# Side-chain changes in a nanobody against a Synechococcus secreted protein

The target is a putative conserved secreted protein from an unclassified Synechococcus, possibly a single domain of it.

Target sequence: MKLTPLLSALLLSAAPVVADDFLYLKCDTKIKYNMISPYPEEGEKDHVIYYEVDLKNKILTDLAYIDETYEVKIENGVIFQTSEDYDEEKMLTETMTTEISFDPPGRIVSRASAKSVDNSFEYTAELRGVCETSNTGYEAE

Starting nanobody, numbered sequentially like the target: DVQLQESGGGLVQAGGSLRLSCAASGSISGFLVAGWWRQAPGKEREFVARIFNGENTKLADSVKGRFTISIDSAENTLALQMNRLKPEDTAVYYCFAVGLRFYWGQGTQVTVSS

All structures and binding effects described here are computed predictions that only experiments could confirm.

## Valine 98 to tyrosine and phenylalanine 102 to tryptophan

These two CDR3 changes are predicted to impair binding, so the starting design remains the running best. Both larger rings keep contact with target Tyr123 and add backbone hydrogen bonds, Tyr98 to target Tyr65 and Trp102 to target Glu94. However, position 102 leaves target Met35, and binder Arg101 loses its salt bridge to target Glu68. The added bulk may unsettle the loop.

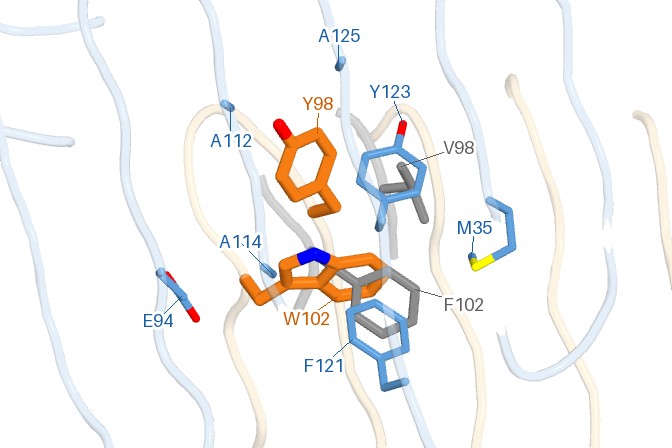
Phenylalanine 102 to tryptophan and valine 98 to tyrosine near target Met35, Glu94, Phe121 and Tyr123, with old side chains gray, new ones orange and target residues blue. Throughout, dashed lines are the polar contacts of just the one model drawn; the text counts only contacts that most of the models share.

## Lysine 58 to asparagine and valine 98 to arginine

This CDR2 and CDR3 mutant is predicted to be harmful and is dropped. Asn58 loses the lysine's faint contact with the target, while Arg98 lies against target Tyr33 instead of Tyr123 and finds no salt bridge. Binder Asn53 also loses its hydrogen bond to target Lys45. An unpaired charge among aromatic rings is one possible cost.

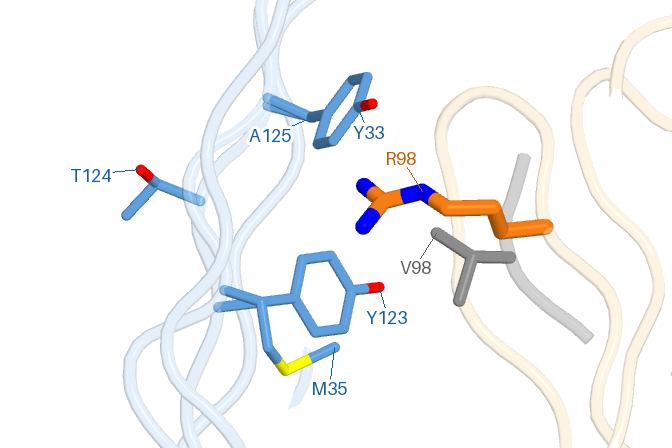
Valine 98 to arginine near target Tyr33, Met35 and Tyr123.

## Serine 27 to valine and valine 33 to asparagine

Together these CDR1 changes are predicted to be harmless, but they bring no gain and are not kept. Position 27 acquires a backbone hydrogen bond with target Ala64. Position 33 trades packing against target Tyr33 for a hydrogen bond to target Tyr39, so gains and losses may cancel.

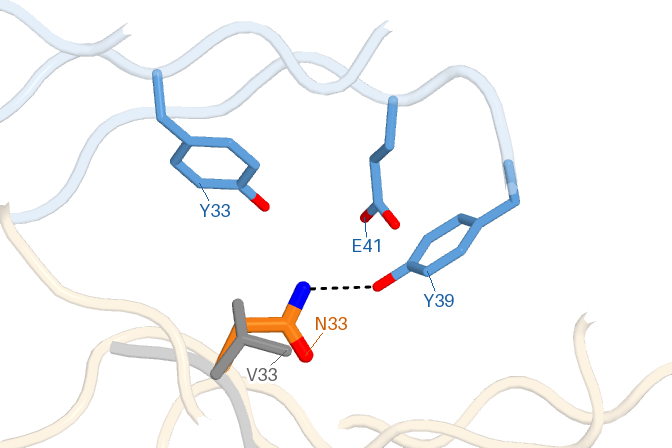
Valine 33 to asparagine near target Tyr33, Tyr39 and Glu41.

## Phenylalanine 31 to glutamate and arginine 50 to glutamine

Predicted binding stays about level with this pair, and the running best stands. In CDR1, Glu31 gives up the ring's packing against target Tyr65. In CDR2, neutral Gln50 cannot keep the salt bridge to target Glu41. New contacts elsewhere, including binder Val33 against target Met35, may compensate.

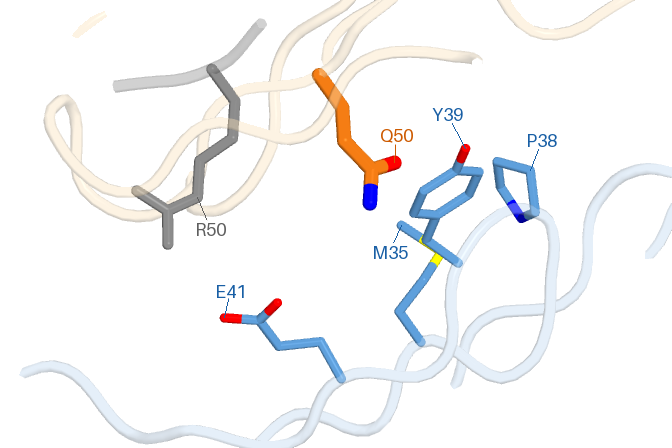
Arginine 50 to glutamine near target Met35, Tyr39 and Glu41.

## Glycine 30 to proline and lysine 58 to arginine

This mutant is predicted to be harmless and is not adopted. The proline ring in CDR1 rests against target Tyr65, which glycine only grazes, yet no overall benefit follows. Arg58, like the lysine, stays at the margin near target Pro40.

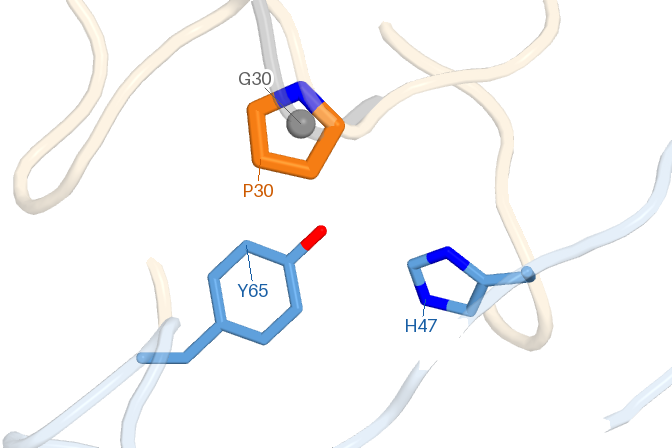
Glycine 30 to proline near target His47 and Tyr65.

## Valine 98 to isoleucine and arginine 101 to valine

These CDR3 changes are predicted to be neutral, leaving the running best unchanged. Ile98 preserves the hydrophobic contact with target Tyr123. Val101 forfeits salt bridges to target Glu68 and Glu94 and only brushes target Met96. Either those charge pairs contribute little, or the isoleucine offsets their loss.

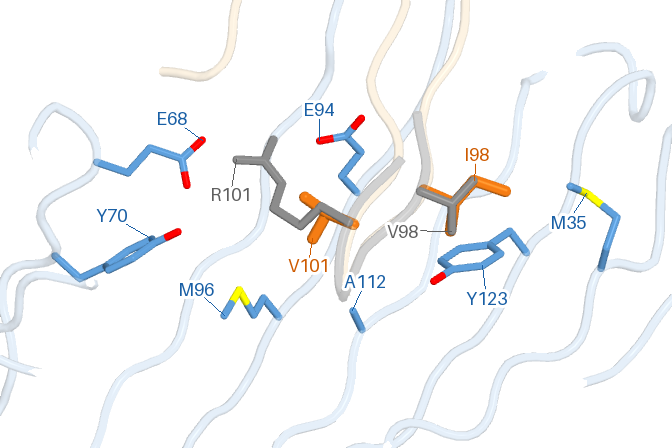
Arginine 101 to valine and valine 98 to isoleucine near target Glu68, Glu94, Met96 and Tyr123.

## Phenylalanine 52 to glutamine and valine 98 to isoleucine

This combination is predicted to improve binding and becomes the running best. In CDR2, the glutamine amide hydrogen-bonds to target Tyr33, where phenylalanine could only pack. Ile98 stays against target Tyr123, and binder Leu100 reaches target Ala125. Target Lys45 loses binder Asn53 but bonds to the backbone of binder Gly30. Neither change is tested alone, so the gain belongs to the pair.

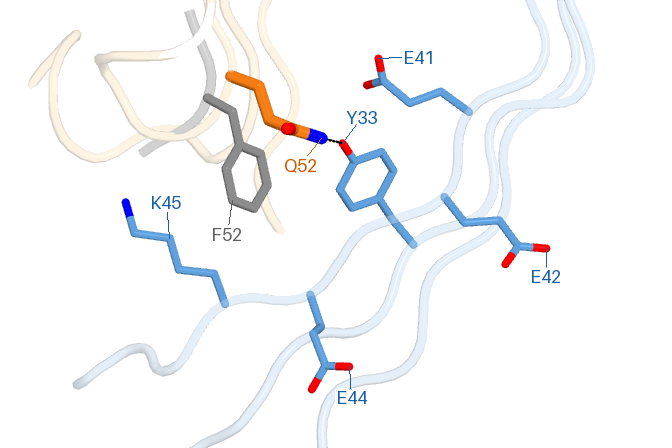
Phenylalanine 52 to glutamine near target Tyr33, Glu41 and Lys45.

## Glycine 26 to proline and lysine 58 to arginine

No clear shift in binding is predicted for this mutant, which is set aside. Pro26 in CDR1 settles against target Tyr65 and Arg58 against target Tyr39, both previously glancing contacts. Binder Gln52 also adds hydrogen bonds to target Glu41 and the Glu42 backbone. More contact evidently does not guarantee a better prediction.

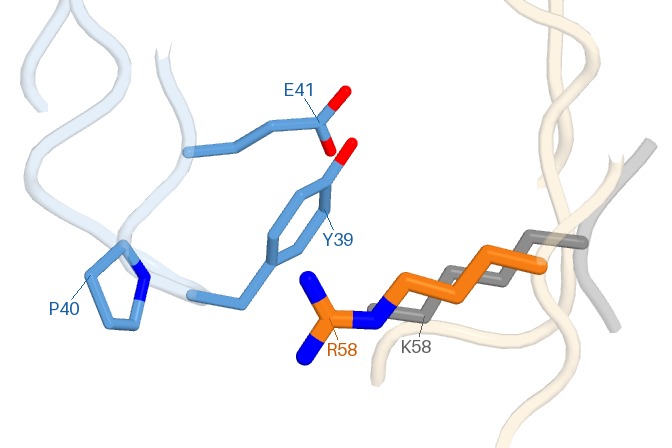
Lysine 58 to arginine near target Tyr39, Pro40 and Glu41.

## Glycine 26 to tyrosine and arginine 101 to leucine

The two changes are predicted to be harmless but no better, and neither is carried forward. Tyr26 meets the ring of target Tyr65. Leu101 keeps the arginine's packing against target Met96 while giving up its salt bridges and its hydrogen bond to target Tyr70. A positive charge here appears dispensable, at least alongside Tyr26.

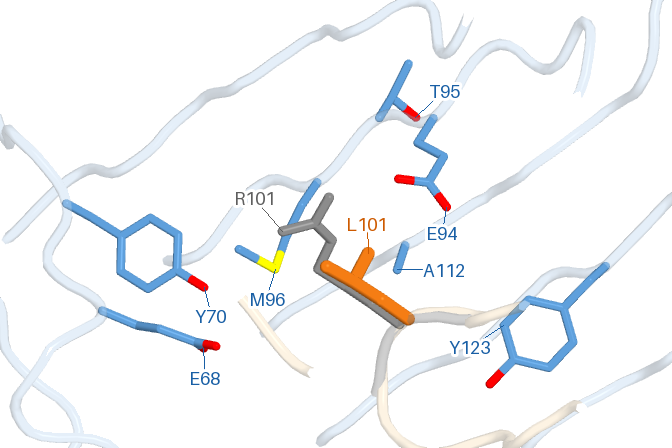
Arginine 101 to leucine near target Glu68, Tyr70, Glu94 and Met96.

## Phenylalanine 31 to glutamate and arginine 101 to valine

Combined, these changes are predicted to be harmful, and the running best holds. Glu31 gains a hydrogen bond to target Tyr65, but Val101 loses the arginine's polar contacts and most of its hold on target Met96. Each change appeared earlier in a neutral mutant, so the effect seems to depend on context. Together they also make the binder more negative toward an acidic target.

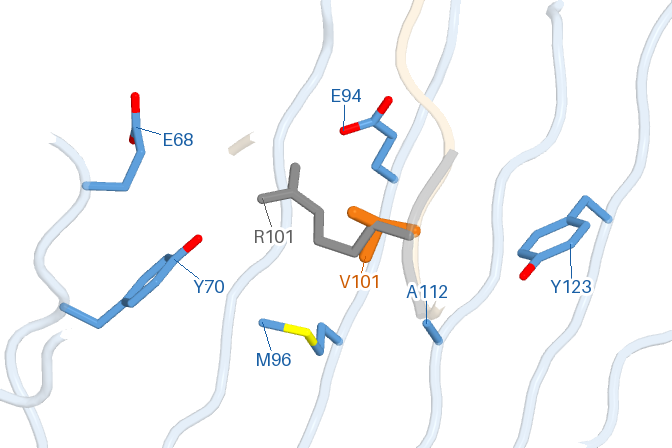
Arginine 101 to valine near target Glu68, Tyr70, Glu94 and Met96.

## Asparagine 53 to tryptophan and phenylalanine 96 to glutamate

This CDR2 and CDR3 pair is predicted to impair binding and is discarded. Trp53 finds no stable partner, and Glu96, like the phenylalanine, only skims target Tyr39. The losses fall elsewhere: binder Gly30 and Leu32 release target Lys45, and binder Leu100 loses a backbone hydrogen bond to target Tyr123. The changes may act indirectly by shifting the loops.

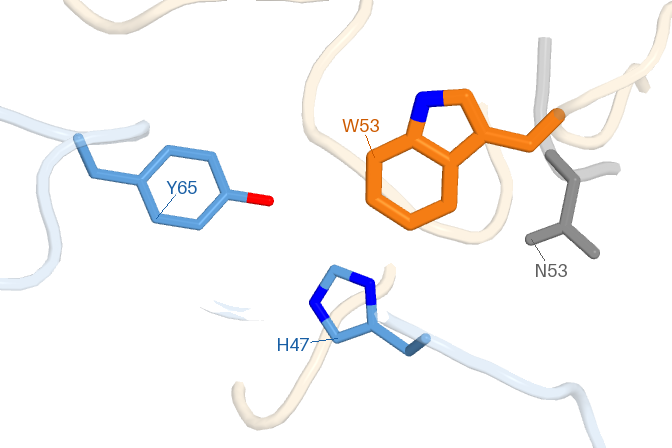
Asparagine 53 to tryptophan, with the old binder laid onto the new pose and target His47 and Tyr65 shown.

## Phenylalanine 102 to glutamate

This single CDR3 change is predicted to be helpful and gives a new running best. Glu102 retains packing against target Phe121 and Tyr123, extends it to target Glu94 and Ala114, and hydrogen-bonds to Tyr123 through both backbone and side chain. Binder Leu100 also reaches target Glu126. Packing combined with hydrogen bonding apparently outweighs the like charge of nearby Glu94 and the hydrogen bonds lost by binder Gly30, Arg45 and Gly99.

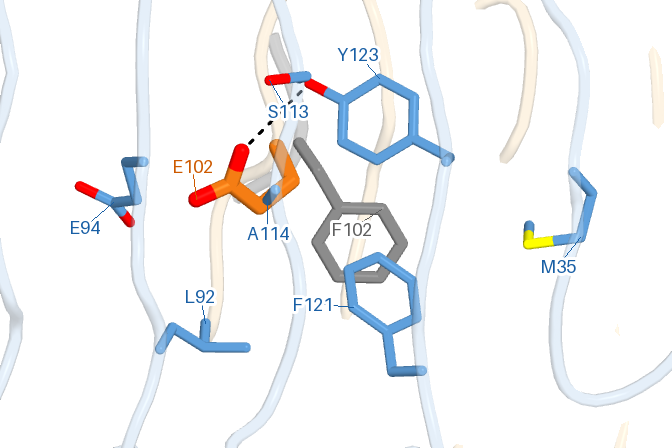
Phenylalanine 102 to glutamate near target Glu94, Ala114, Phe121 and Tyr123.

## Phenylalanine 31 to tyrosine and arginine 50 to lysine

These conservative changes are predicted to impair binding severely and are not kept. Tyr31 remains peripheral, while Lys50 preserves the salt bridge to target Glu41 and adds packing against target Tyr39. At the binder's N-terminus, Asp1 loses its backbone hydrogen bond with target Asp67, and Val2 leaves target Tyr65. The local contacts do not explain so large a drop.

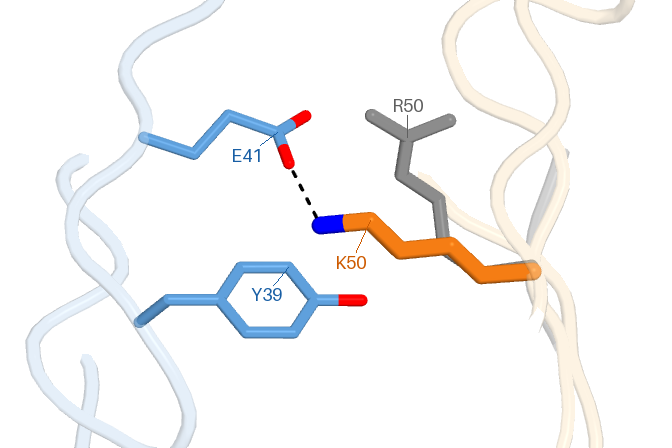
Arginine 50 to lysine near target Tyr39 and Glu41.

## Phenylalanine 31 to histidine and tyrosine 103 to glycine

This mutant is predicted to be very harmful, so the running best stays. His31 is as marginal as the phenylalanine. In CDR3, Gly103 removes the tyrosine's hydrogen bond to target Glu68, and neighboring Glu102 loses its backbone bond to target Tyr123. A flexible glycine may loosen the loop, although the histidine could share the blame.

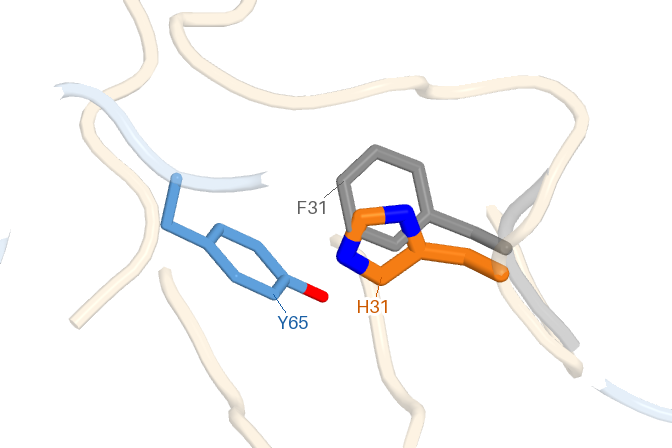
Phenylalanine 31 to histidine near target Tyr65.

## Leucine 32 to isoleucine and glutamate 102 to phenylalanine

Binding is predicted to be impaired by this pair, which is dropped. In CDR1, Ile32 keeps target Ile31, Tyr33 and Lys45 but leaves target Gly43 and Glu44. Phe102 still lies against target Phe121 and Tyr123, without the glutamate's hydrogen bonds. Binder Arg101 regains its salt bridge to target Glu94, yet the result agrees with the earlier preference for glutamate at 102.

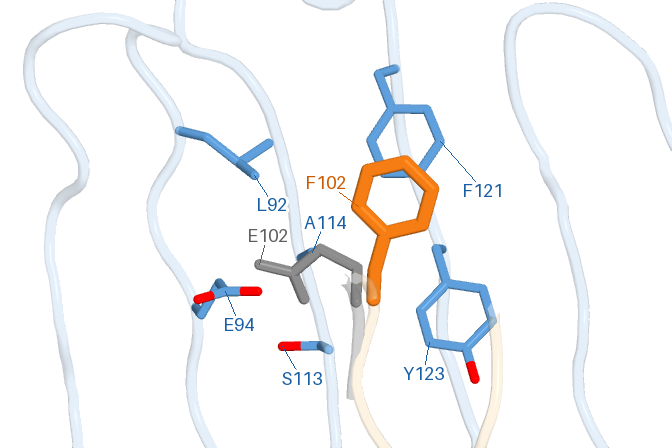
Glutamate 102 to phenylalanine near target Glu94, Ala114, Phe121 and Tyr123.

## Leucine 32 to tryptophan and arginine 101 to phenylalanine

Introducing these two rings is predicted to be strongly harmful, and neither is retained. Trp32 reaches target Met35 but abandons target Ile31, Glu44 and Lys45. Phe101 packs against target Met96, which the arginine only grazes in the running best. Binder Val33 and Gln52 both lose target Tyr33, suggesting that the tryptophan crowds its neighbors.

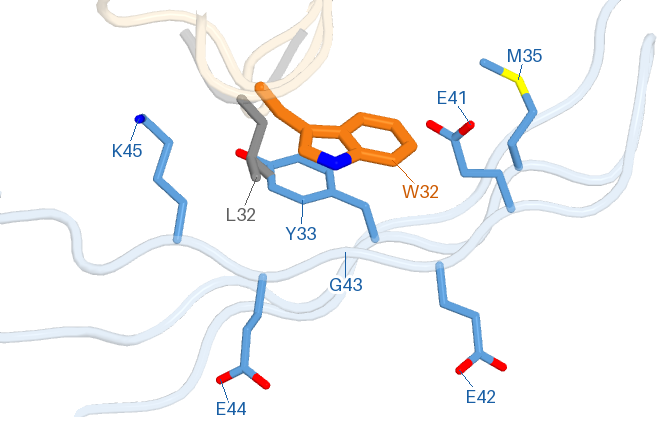
Leucine 32 to tryptophan near target Tyr33, Met35, Gly43 and Lys45.

## Leucine 32 to isoleucine and glutamine 52 to leucine

This mutant is predicted to improve binding and takes over as the running best. Ile32 loses target Ile31 but holds target Tyr33 and the stretch from Gly43 to Lys45. Leu52 replaces hydrogen bonds to target Tyr33 and the Glu42 backbone with packing against Tyr33 and Glu41. Binder Ile98 also reaches Tyr33, and binder Leu100 gains target Ser110. The benefit may come from the aliphatic cluster around Tyr33.

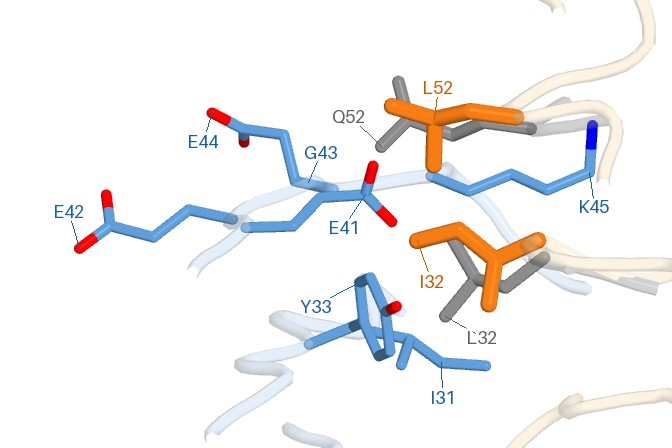
Leucine 32 to isoleucine and glutamine 52 to leucine near target Tyr33, Glu41, Gly43 and Lys45.

## Leucine 52 to phenylalanine and glutamate 102 to serine

These changes are predicted to be harmful and are not adopted. Phe52 keeps target Tyr33 but moves from target Glu41 to Gly43, which binder Ile32 loses. Ser102 hydrogen-bonds to target Glu94 and avoids the like charge, but it no longer reaches target Ala114 or makes the side-chain bond to target Tyr123. Crowding at 52, shorter reach at 102, or both may be responsible.

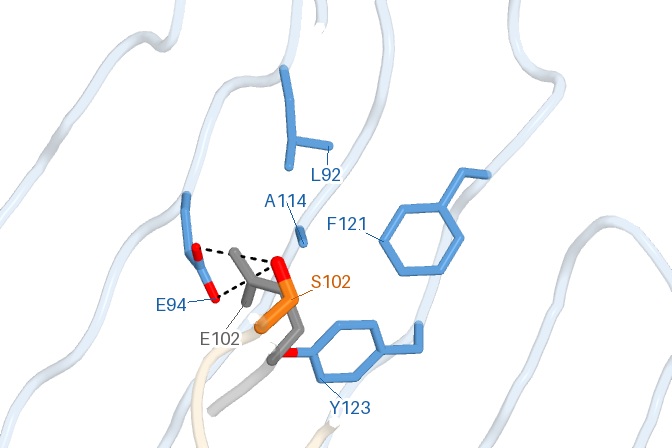
Glutamate 102 to serine near target Glu94, Ala114, Phe121 and Tyr123.

## What the predictions favor

The best design carries leucine 32 to isoleucine, phenylalanine 52 to leucine, valine 98 to isoleucine and phenylalanine 102 to glutamate. It is predicted to bind far better than the starting nanobody, with a confidently modelled interface.

Final sequence: DVQLQESGGGLVQAGGSLRLSCAASGSISGFIVAGWWRQAPGKEREFVARILNGENTKLADSVKGRFTISIDSAENTLALQMNRLKPEDTAVYYCFAIGLREYWGQGTQVTVSS

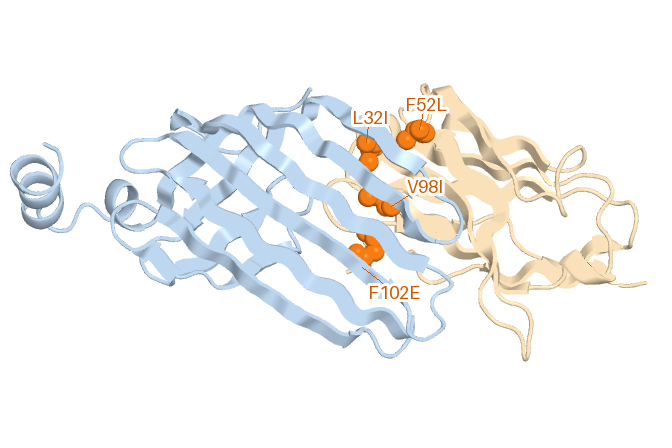
The final complex, with the target pale blue, the binder pale orange and side chains that differ from the start as orange spheres.

The predictions favor medium-sized aliphatic side chains around target Tyr33, supplied by binder Ile32, Val33, Leu52 and Ile98. Along the target strands bearing Ala112 and Tyr123, they favor Leu100 for packing and glutamate at 102 for both packing and hydrogen bonding. Glu102 is the only change whose benefit is isolated.

Around these positions, binder Trp37, Phe47 and Trp104 cover target Pro38, Tyr39, Leu92 and Phe121, and binder Tyr103 hydrogen-bonds to target Glu68. Binder Arg50 and Arg101 pair with target Glu41 and Glu68, though each can be replaced without predicted loss in some combinations. Extra contact with target Tyr65 from CDR1 brings no evident gain.

The predictions disfavor mutants with tryptophan at binder positions 32, 53 or 102, tyrosine or arginine at 98, or glycine at 103. Lysine at 50 with tyrosine at 31 also fares very poorly, despite looking conservative. All of these appear in paired changes, so they are cautions about combinations more than verdicts on single residues.